User: The target is the blue (type 1) copper domain-containing protein from Pseudomonadota.

Target sequence: MNRIIPLVILVLFSTNGFSAASHSQLEHDFGKPGDADKVSRIIKLTQVDNMFLPAEVTVTEGETVRFVVKNGGNHKHEMLISSMAELKKAANMRRMYPDKEHTEAYLLQLEPGEQKELVWQFSTAGTVDFACPLPGHFKKMRGKIIVEKK

Starting minibinder sequence: QVYKYDVSNFTKSDEFALADYLFKEGKKSKNKALAIAQVRSYEQSVRKYVSEKEGKDVLAKIEKYIAKLQAQ

Folding the sequences together gives this model.
């Protein structure tokens, strides 16, 4: 009878409304790292000083996408996929702590001429934001991913 | 060295935004010959819209820009 207590813990776990609450860095409202073996689309993005081209892309809910990002400008740029609230926080952090390293799975950092890839899975219909949060870039260097319902 | 952009996935609006970027960068450039070459290399991408007013306006801007730099 006392050995059933682990099942009570499982029930408590299931009541948490897990999908909507504050979660680990691996589970975000804007999606999660995708499985490279499940990529259904490749989306190319070009950076210049200071914009993304295109700055708006459309994907399907549940889709795993490979972003191929090339920096065609003369300055270092980033691509950070997030919510606008989190992008604002990231921009403030870069301004206040310019030497801090960043290792988020939803971040690319590109020197002029570099090309890098990011595999991302979109789980919820709506709008996902992206930007370069570097000092002086953030206000103008933004884009969005429109996640359409299946 | 002229940078070659992959514009295969650009909308019309994206191609015009790149043209505007190249004008602004060329105006700041100390190398006017390279700036002209960069704008001319992109001109063909814009010419596919020559039948539209916005495309005609961008092409006219390119020619005025090149003429201005050549007169310097």
């Amino acid at each position: 009878m006392n050995r059933i207590i682990p099942l009570v813990i499982l029930v408590l776990f299931s009541t948490n409304g897990f999908s909507a609450a504050s979660h680990s860095q691996l589970e975000h409202d804007f999606g999660k790292p995708g499985d490279a073996d499940k990529v259904s689309r490749i989306i190319k993005l070009t950076q210049v000083d200071n914009m993304f081209l295109p700055a708006e892309v459309t994907v399907t809910e549940g889709e795993t996408v490979r972003f191929v990002v090339k920096n065609g400008g003369n300055h270092k740029h980033e691509m950070l996929i997030s919510s606008m609230a989190e992008l604002k926080k990231a921009a403030n952090m870069r301004r206040m702590y310019p030497d801090k390293e960043h290792t988020e799975a939803y971040l690319l950092q590109l020197e002029p001429g570099e090309q890098k890839e990011l595999v991302w899975q979109f789980s919820t219909a709506g709008t996902v934001d992206f930007a370069c949060p570097l000092p002086g870039h953030f206000k103008k260097m933004r884009g969005k991913i429109i996640v359409e319902k299946k | 060295q002229v940078y070659k952009y992959d514009v295969s996935n650009f909308t019309k609006s994206d191609e015009f935004a790149l043209a505007d970027y190249l004008f602004k960068e060329g105006k700041k450039s100390k190398n006017k010959a390279l700036a002209i070459a960069q704008v001319r290399s992109y001109e063909q991408s814009v010419r596919k819209y020559v039948s539209e007013k916005e495309g005609k306006d961008v092409l006219a801007k390119i020619e005025k820009y090149i003429a201005k730099l050549q007169a310097q």

Reply: All structures and binding outcomes here are in silico predictions, not measurements.

User: What does p.Tyr3Ser do to the starting binder?

Reply: Computed binding goes down. Tyr3, in a binder loop, lies against the target's Lys70 and Gly72, whereas serine makes no lasting contact. The binder's Tyr5 also loses its hydrogen bond to the Gly72 backbone, so the ring at position 3 may help seat its neighbour. The starting design remains the template.

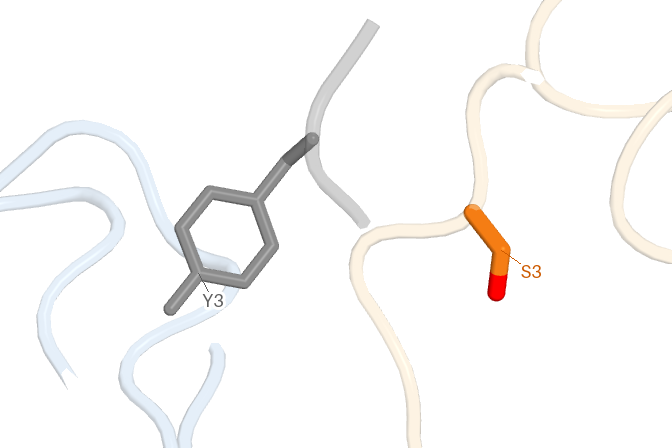
p.Tyr3Ser, with the old binder laid onto the new pose, the old side chain gray and the new one orange; target residues, blue in these close-ups, are too distant to appear. Dashes in these pictures mark polar contacts in a single prediction; only those that persist from model to model count as bonds in the text.

User: What about p.Asn9Asp + p.Phe10Ala + p.Leu18Gln?

Reply: Predicted affinity falls sharply, and the binder has no reliable placement. In the template, Asn9 hydrogen-bonds to the backbone of the target's Lys44, Phe10 rests on Thr46 and Leu53, and Leu18 in helix 1 also meets Leu53. Stripping hydrophobic cover from Leu53 is a plausible cause, though the replacements cannot be judged separately.

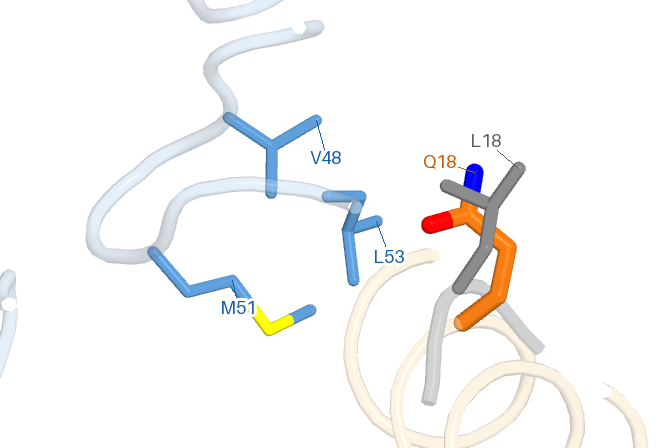
p.Leu18Gln, overlaid on the template's pose, near target Val48, Met51 and Leu53.

User: And p.Asp6Trp + p.Phe10Tyr + p.Ala17His?

Reply: This set is predicted to impair binding severely, leaving the pose uncertain. Tryptophan cannot keep Asp6's salt bridge to the target's Lys44. Tyrosine brings a hydroxyl toward Leu53, and histidine adds bulk where Ala17 touches the target's Met51. Any of these could contribute.

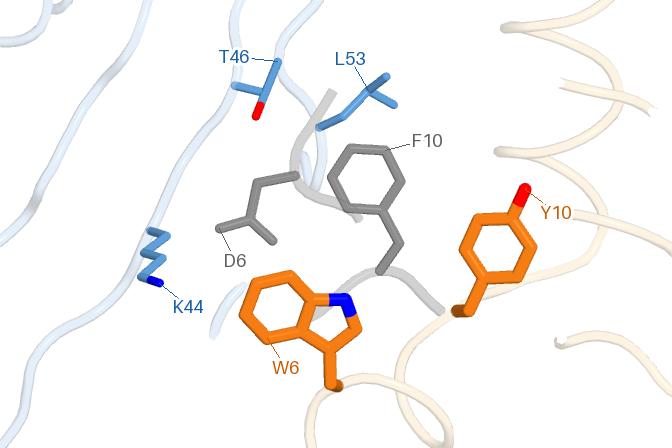
p.Asp6Trp + p.Phe10Tyr, overlaid on the template's pose, with target Lys44, Thr46 and Leu53.

User: How does p.Asn9Gln fare?

Reply: Predicted binding is improved. Glutamine keeps the hydrogen bond to the target's Lys44 backbone, reaches the Ile42 backbone too, and lies against Lys44. Its extra length seems useful along this strand, and the variant becomes the template.

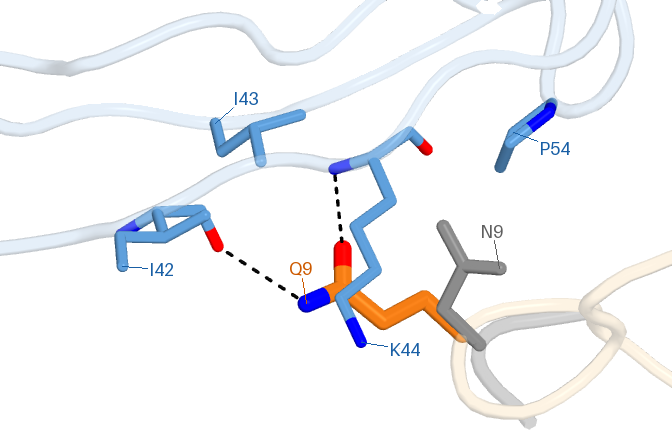
p.Asn9Gln beside target Ile42, Ile43, Lys44 and Pro54.

User: What happens with p.Gln9Asn + p.Lys27Gln + p.Ala37Lys?

Reply: Computed binding goes up. Asn9 retains only its bond to the target's Lys44 backbone, while the binder's Asp14 regains contact with Leu53. Positions 27 and 37, in helices 1 and 2, have no steady target contact before or after, so the contacts hardly explain the gain. This is the new template, differing from the start only by Gln27 and Lys37.

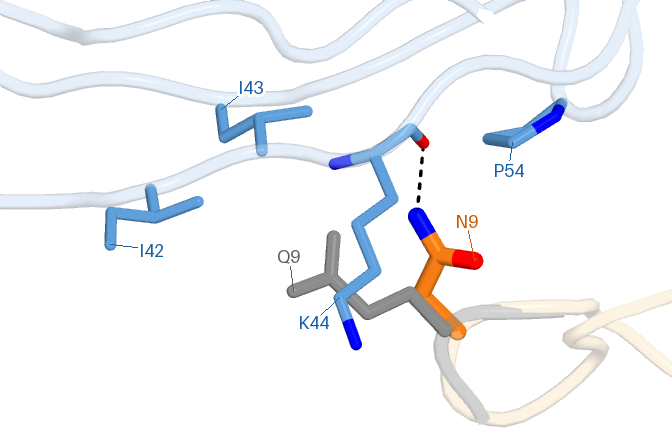
p.Gln9Asn with target Ile42, Ile43, Lys44 and Pro54.

User: What is the effect of p.Asn9Asp + p.Asp14Gln + p.Lys68Glu?

Reply: The combination is predicted to be very damaging, and no dependable pose emerges. Aspartate lacks the amide with which Asn9 can donate a hydrogen bond to the target's backbone. Glutamine lengthens the side chain where Asp14, in helix 1, sits against the target's Leu53 and Pro54. The binder's Lys68 is not a steady contact, so the other two are likelier causes.

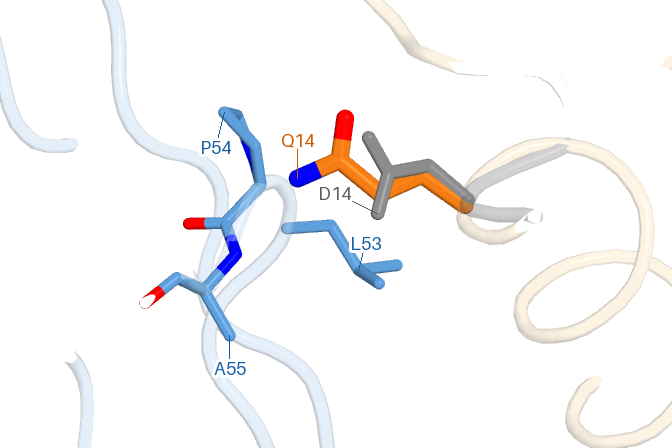
p.Asp14Gln, superimposed on the template's pose, near target Leu53, Pro54 and Ala55.

User: And p.Tyr5Ile + p.Phe10Ser + p.Asp14Phe?

Reply: Predicted affinity drops steeply, with no trustworthy binding geometry. The binder's Tyr5 normally covers the target's Thr46, Val48 and Gly72 and hydrogen-bonds to the Gly72 backbone. Removing both its ring and Phe10's probably hollows out the interface, while phenylalanine at 14 may crowd the target's Pro54.

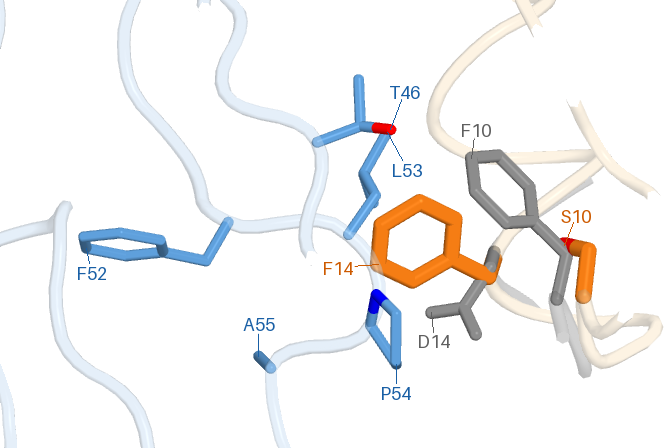
p.Phe10Ser + p.Asp14Phe, overlaid on the template's pose, with target Thr46, Leu53 and Pro54 among the residues drawn.

User: What does p.Tyr3Gln + p.Tyr5Asn + p.Asn9Thr give?

Reply: Computed binding goes far down, and the pose is unresolved. Both binder tyrosines that meet the target's Gly72 become smaller polar residues, and threonine may not reach the Lys44 backbone as Asn9 does. Lost aromatic packing would fit the serine result at position 3, but no replacement is isolated here.

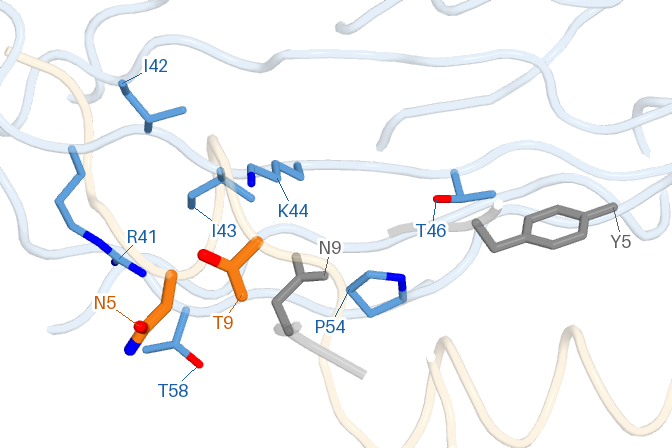
p.Tyr5Asn + p.Asn9Thr, laid onto the template's pose, near target residues including Lys44, Thr46 and Pro54.

User: What does p.Asn9Gln do on the present template?

Reply: This time predicted binding is reduced, so Asn9 stays. Glutamine again bonds to the backbones of the target's Ile42 and Lys44 and leans on Lys44. The same contacts accompany opposite outcomes on templates differing only at binder positions 27 and 37, so they cannot explain the reversal.

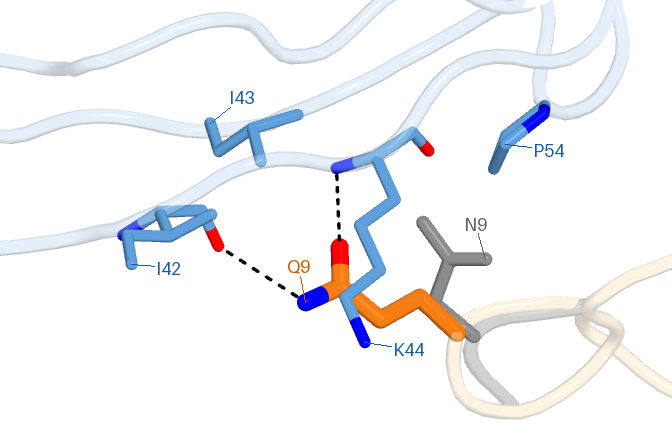
p.Asn9Gln alongside target Ile42, Ile43, Lys44 and Pro54.

User: How about p.Tyr3Phe?

Reply: Predicted affinity falls. In this template Tyr3 touches only the target's Gly72, while phenylalanine also reaches Lys70 and Asn71. The broader contact does not account for the decline, and Tyr3 is kept.

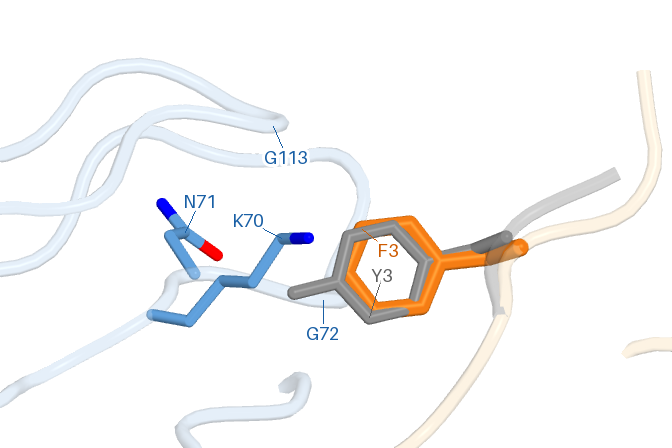
p.Tyr3Phe with target Lys70, Asn71, Gly72 and Gly113.

User: What about p.Asp14Gln + p.Phe16Asp + p.Asp57Glu?

Reply: These are predicted to impair binding greatly, and the binder finds no convincing position. Only Asp14 has steady target contacts in the template, with Leu53 and Pro54. Glutamine may fit poorly there, although swapping Phe16 for a charged residue could also unsettle the binder's helix 1.

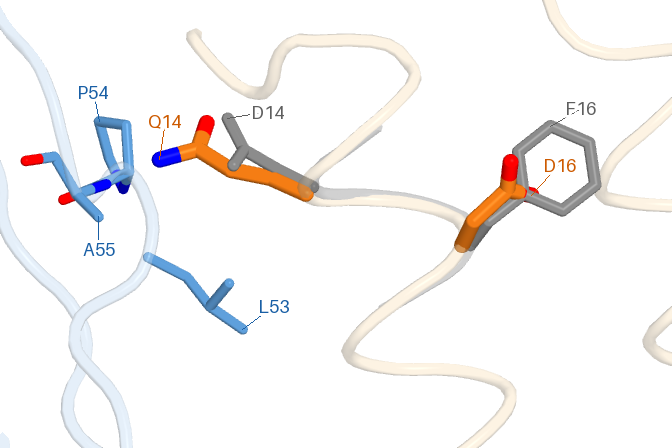
p.Asp14Gln + p.Phe16Asp, overlaid on the template's pose, near target Leu53, Pro54 and Ala55.

User: And p.Asp6Thr + p.Phe10His + p.Asp14Asn?

Reply: Predicted binding is much reduced, without a credible pose. Threonine gives up the charge that pairs Asp6 with the target's Lys44. Histidine is a more polar partner for Leu53 than Phe10, and asparagine neutralises Asp14 beside Pro54. Their individual shares are unknown.

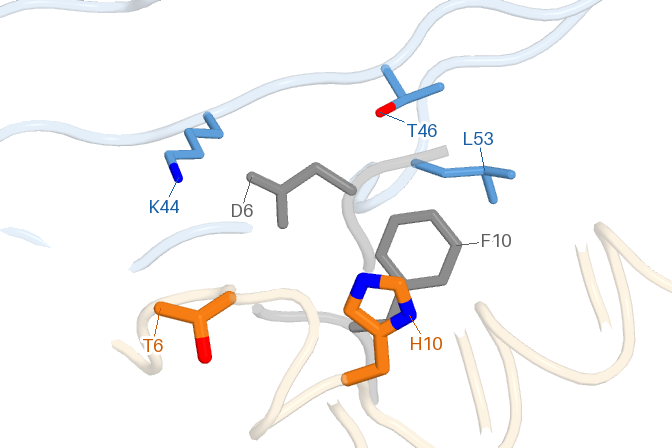
p.Asp6Thr + p.Phe10His, superimposed on the template's pose, with target Lys44, Thr46 and Leu53.

User: How does p.Tyr3Asn + p.Asp6Trp + p.Phe10Tyr fare?

Reply: Computed binding goes down heavily, and the placement is again doubtful. The binder loses its ring beside the target's Gly72 and its salt bridge to Lys44, and gains a hydroxyl near Leu53. Trp6 and Tyr10 also appear together in an earlier steep loss, which casts suspicion on the pair without singling out either.

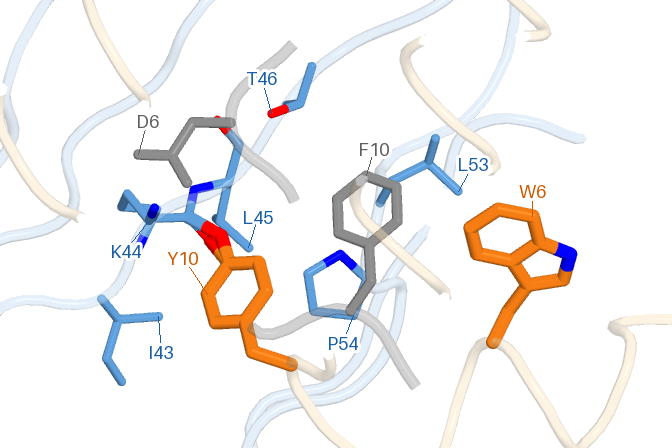
p.Asp6Trp + p.Phe10Tyr among target residues including Lys44, Thr46 and Leu53.

User: What does p.Glu25Arg do?

Reply: It is predicted to be tolerated, with binding about unchanged. Glu25, in helix 1, sits near the target's like-charged Asp49. Arginine removes that pairing and instead lies against the target's Asn74 and hydrogen-bonds to it. The chemistry looks favorable but brings no clear gain, so the template keeps Glu25.

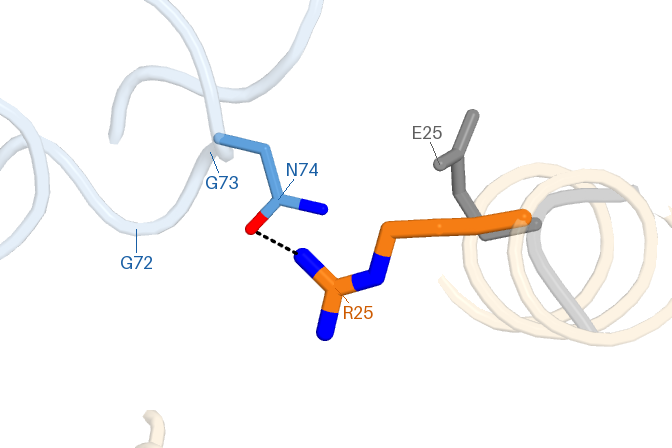
p.Glu25Arg near target Gly72, Gly73 and Asn74.

User: And p.Tyr3Phe + p.Asn9Met + p.Glu25Arg?

Reply: Together they are predicted to be advantageous, and all three enter the template. Phe3 spreads over the target's Lys70, Asn71, Gly72 and Gly113. Met9 trades a backbone hydrogen bond for packing against Ile43, Lys44 and Pro54. Arg25 engages Asn74 as before and also bonds to the Gly72 backbone. Since Phe3 alone lowers computed binding and Arg25 alone is neutral, the gain may come from methionine or from the combination; Met9 is never tried by itself.

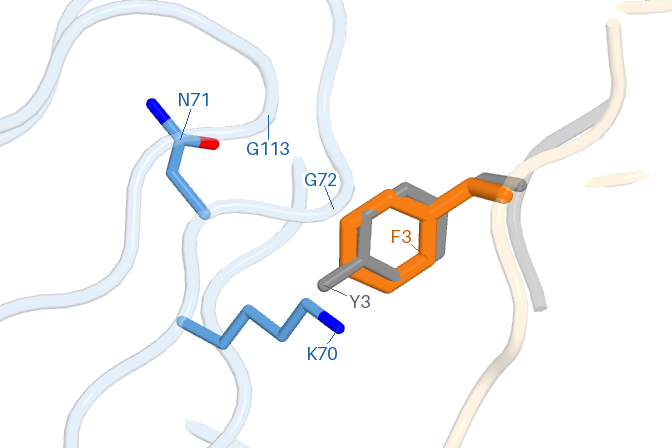
p.Tyr3Phe against target Lys70, Asn71, Gly72 and Gly113.

User: What happens with p.Asp14Gln + p.Arg25Glu + p.Gly55Ala?

Reply: Predicted affinity falls a long way, and no reliable pose remains. Glutamate gives up Arg25's bonds to the target's Gly72 and Asn74, though earlier templates dock with Glu25. The binder's Gly55 has no steady target contact. Gln14 accompanies a large loss whenever it appears, suggesting a poor fit at the target's Leu53 and Pro54, but it always comes with other replacements.

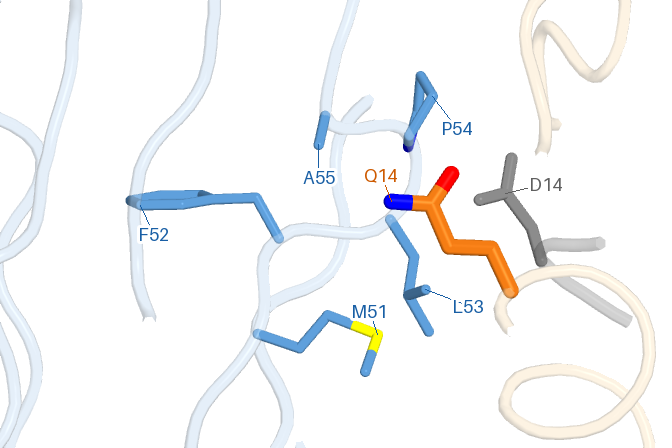
p.Asp14Gln, overlaid on the template's pose, near target residues including Met51, Leu53 and Pro54.

User: Which design comes out best overall?

Reply: It is the template carrying p.Tyr3Phe + p.Asn9Met + p.Glu25Arg + p.Lys27Gln + p.Ala37Lys. Its predicted binding is greatly improved over the start, and its interface is modelled with confidence.

Final sequence: QVFKYDVSMFTKSDEFALADYLFKRGQKSKNKALAIKQVRSYEQSVRKYVSEKEGKDVLAKIEKYIAKLQAQ

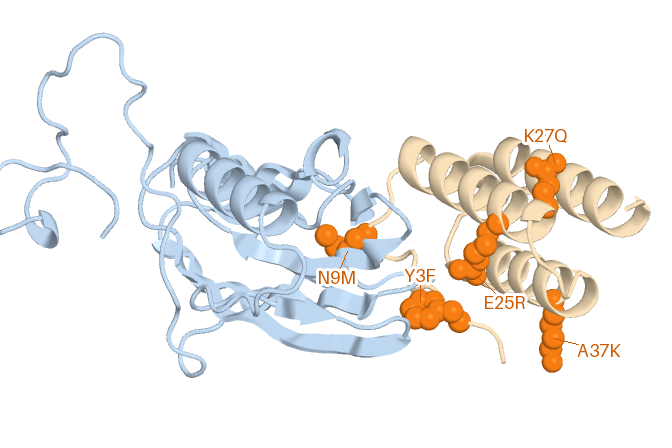
The final complex, with the target pale blue, the binder pale orange and the side chains that differ from the start as orange spheres.

User: What does this target want from a binder?

Reply: The predictions favor aromatic and hydrophobic cover across its strands. The binder's Tyr5 lies over the target's Thr46, Val48 and Gly72, Phe10 and Leu18 meet Leu53, and the small Ala17 touches Met51. Position 3 suits a ring near Gly72, with phenylalanine favored only alongside Met9 and Arg25. In that combination, methionine supplies a flexible nonpolar chain against Ile43, Lys44 and Pro54, and arginine reaches Gly72 and Asn74.

Other polar contacts persist in the best design: the binder's Asp6 pairs with the target's Lys44, the short Asp14 sits against Leu53 and Pro54, and Tyr21 touches Val48 and hydrogen-bonds to Asp49. Tyr21 is never varied, so its importance is untested.

The predictions argue against serine at binder position 3 and against sets that disturb Tyr5, Asp6, Phe10 or Asp14, although those positions are never changed singly. They also caution against trusting added contacts alone, since the same replacement can raise computed binding on one template and lower it on another.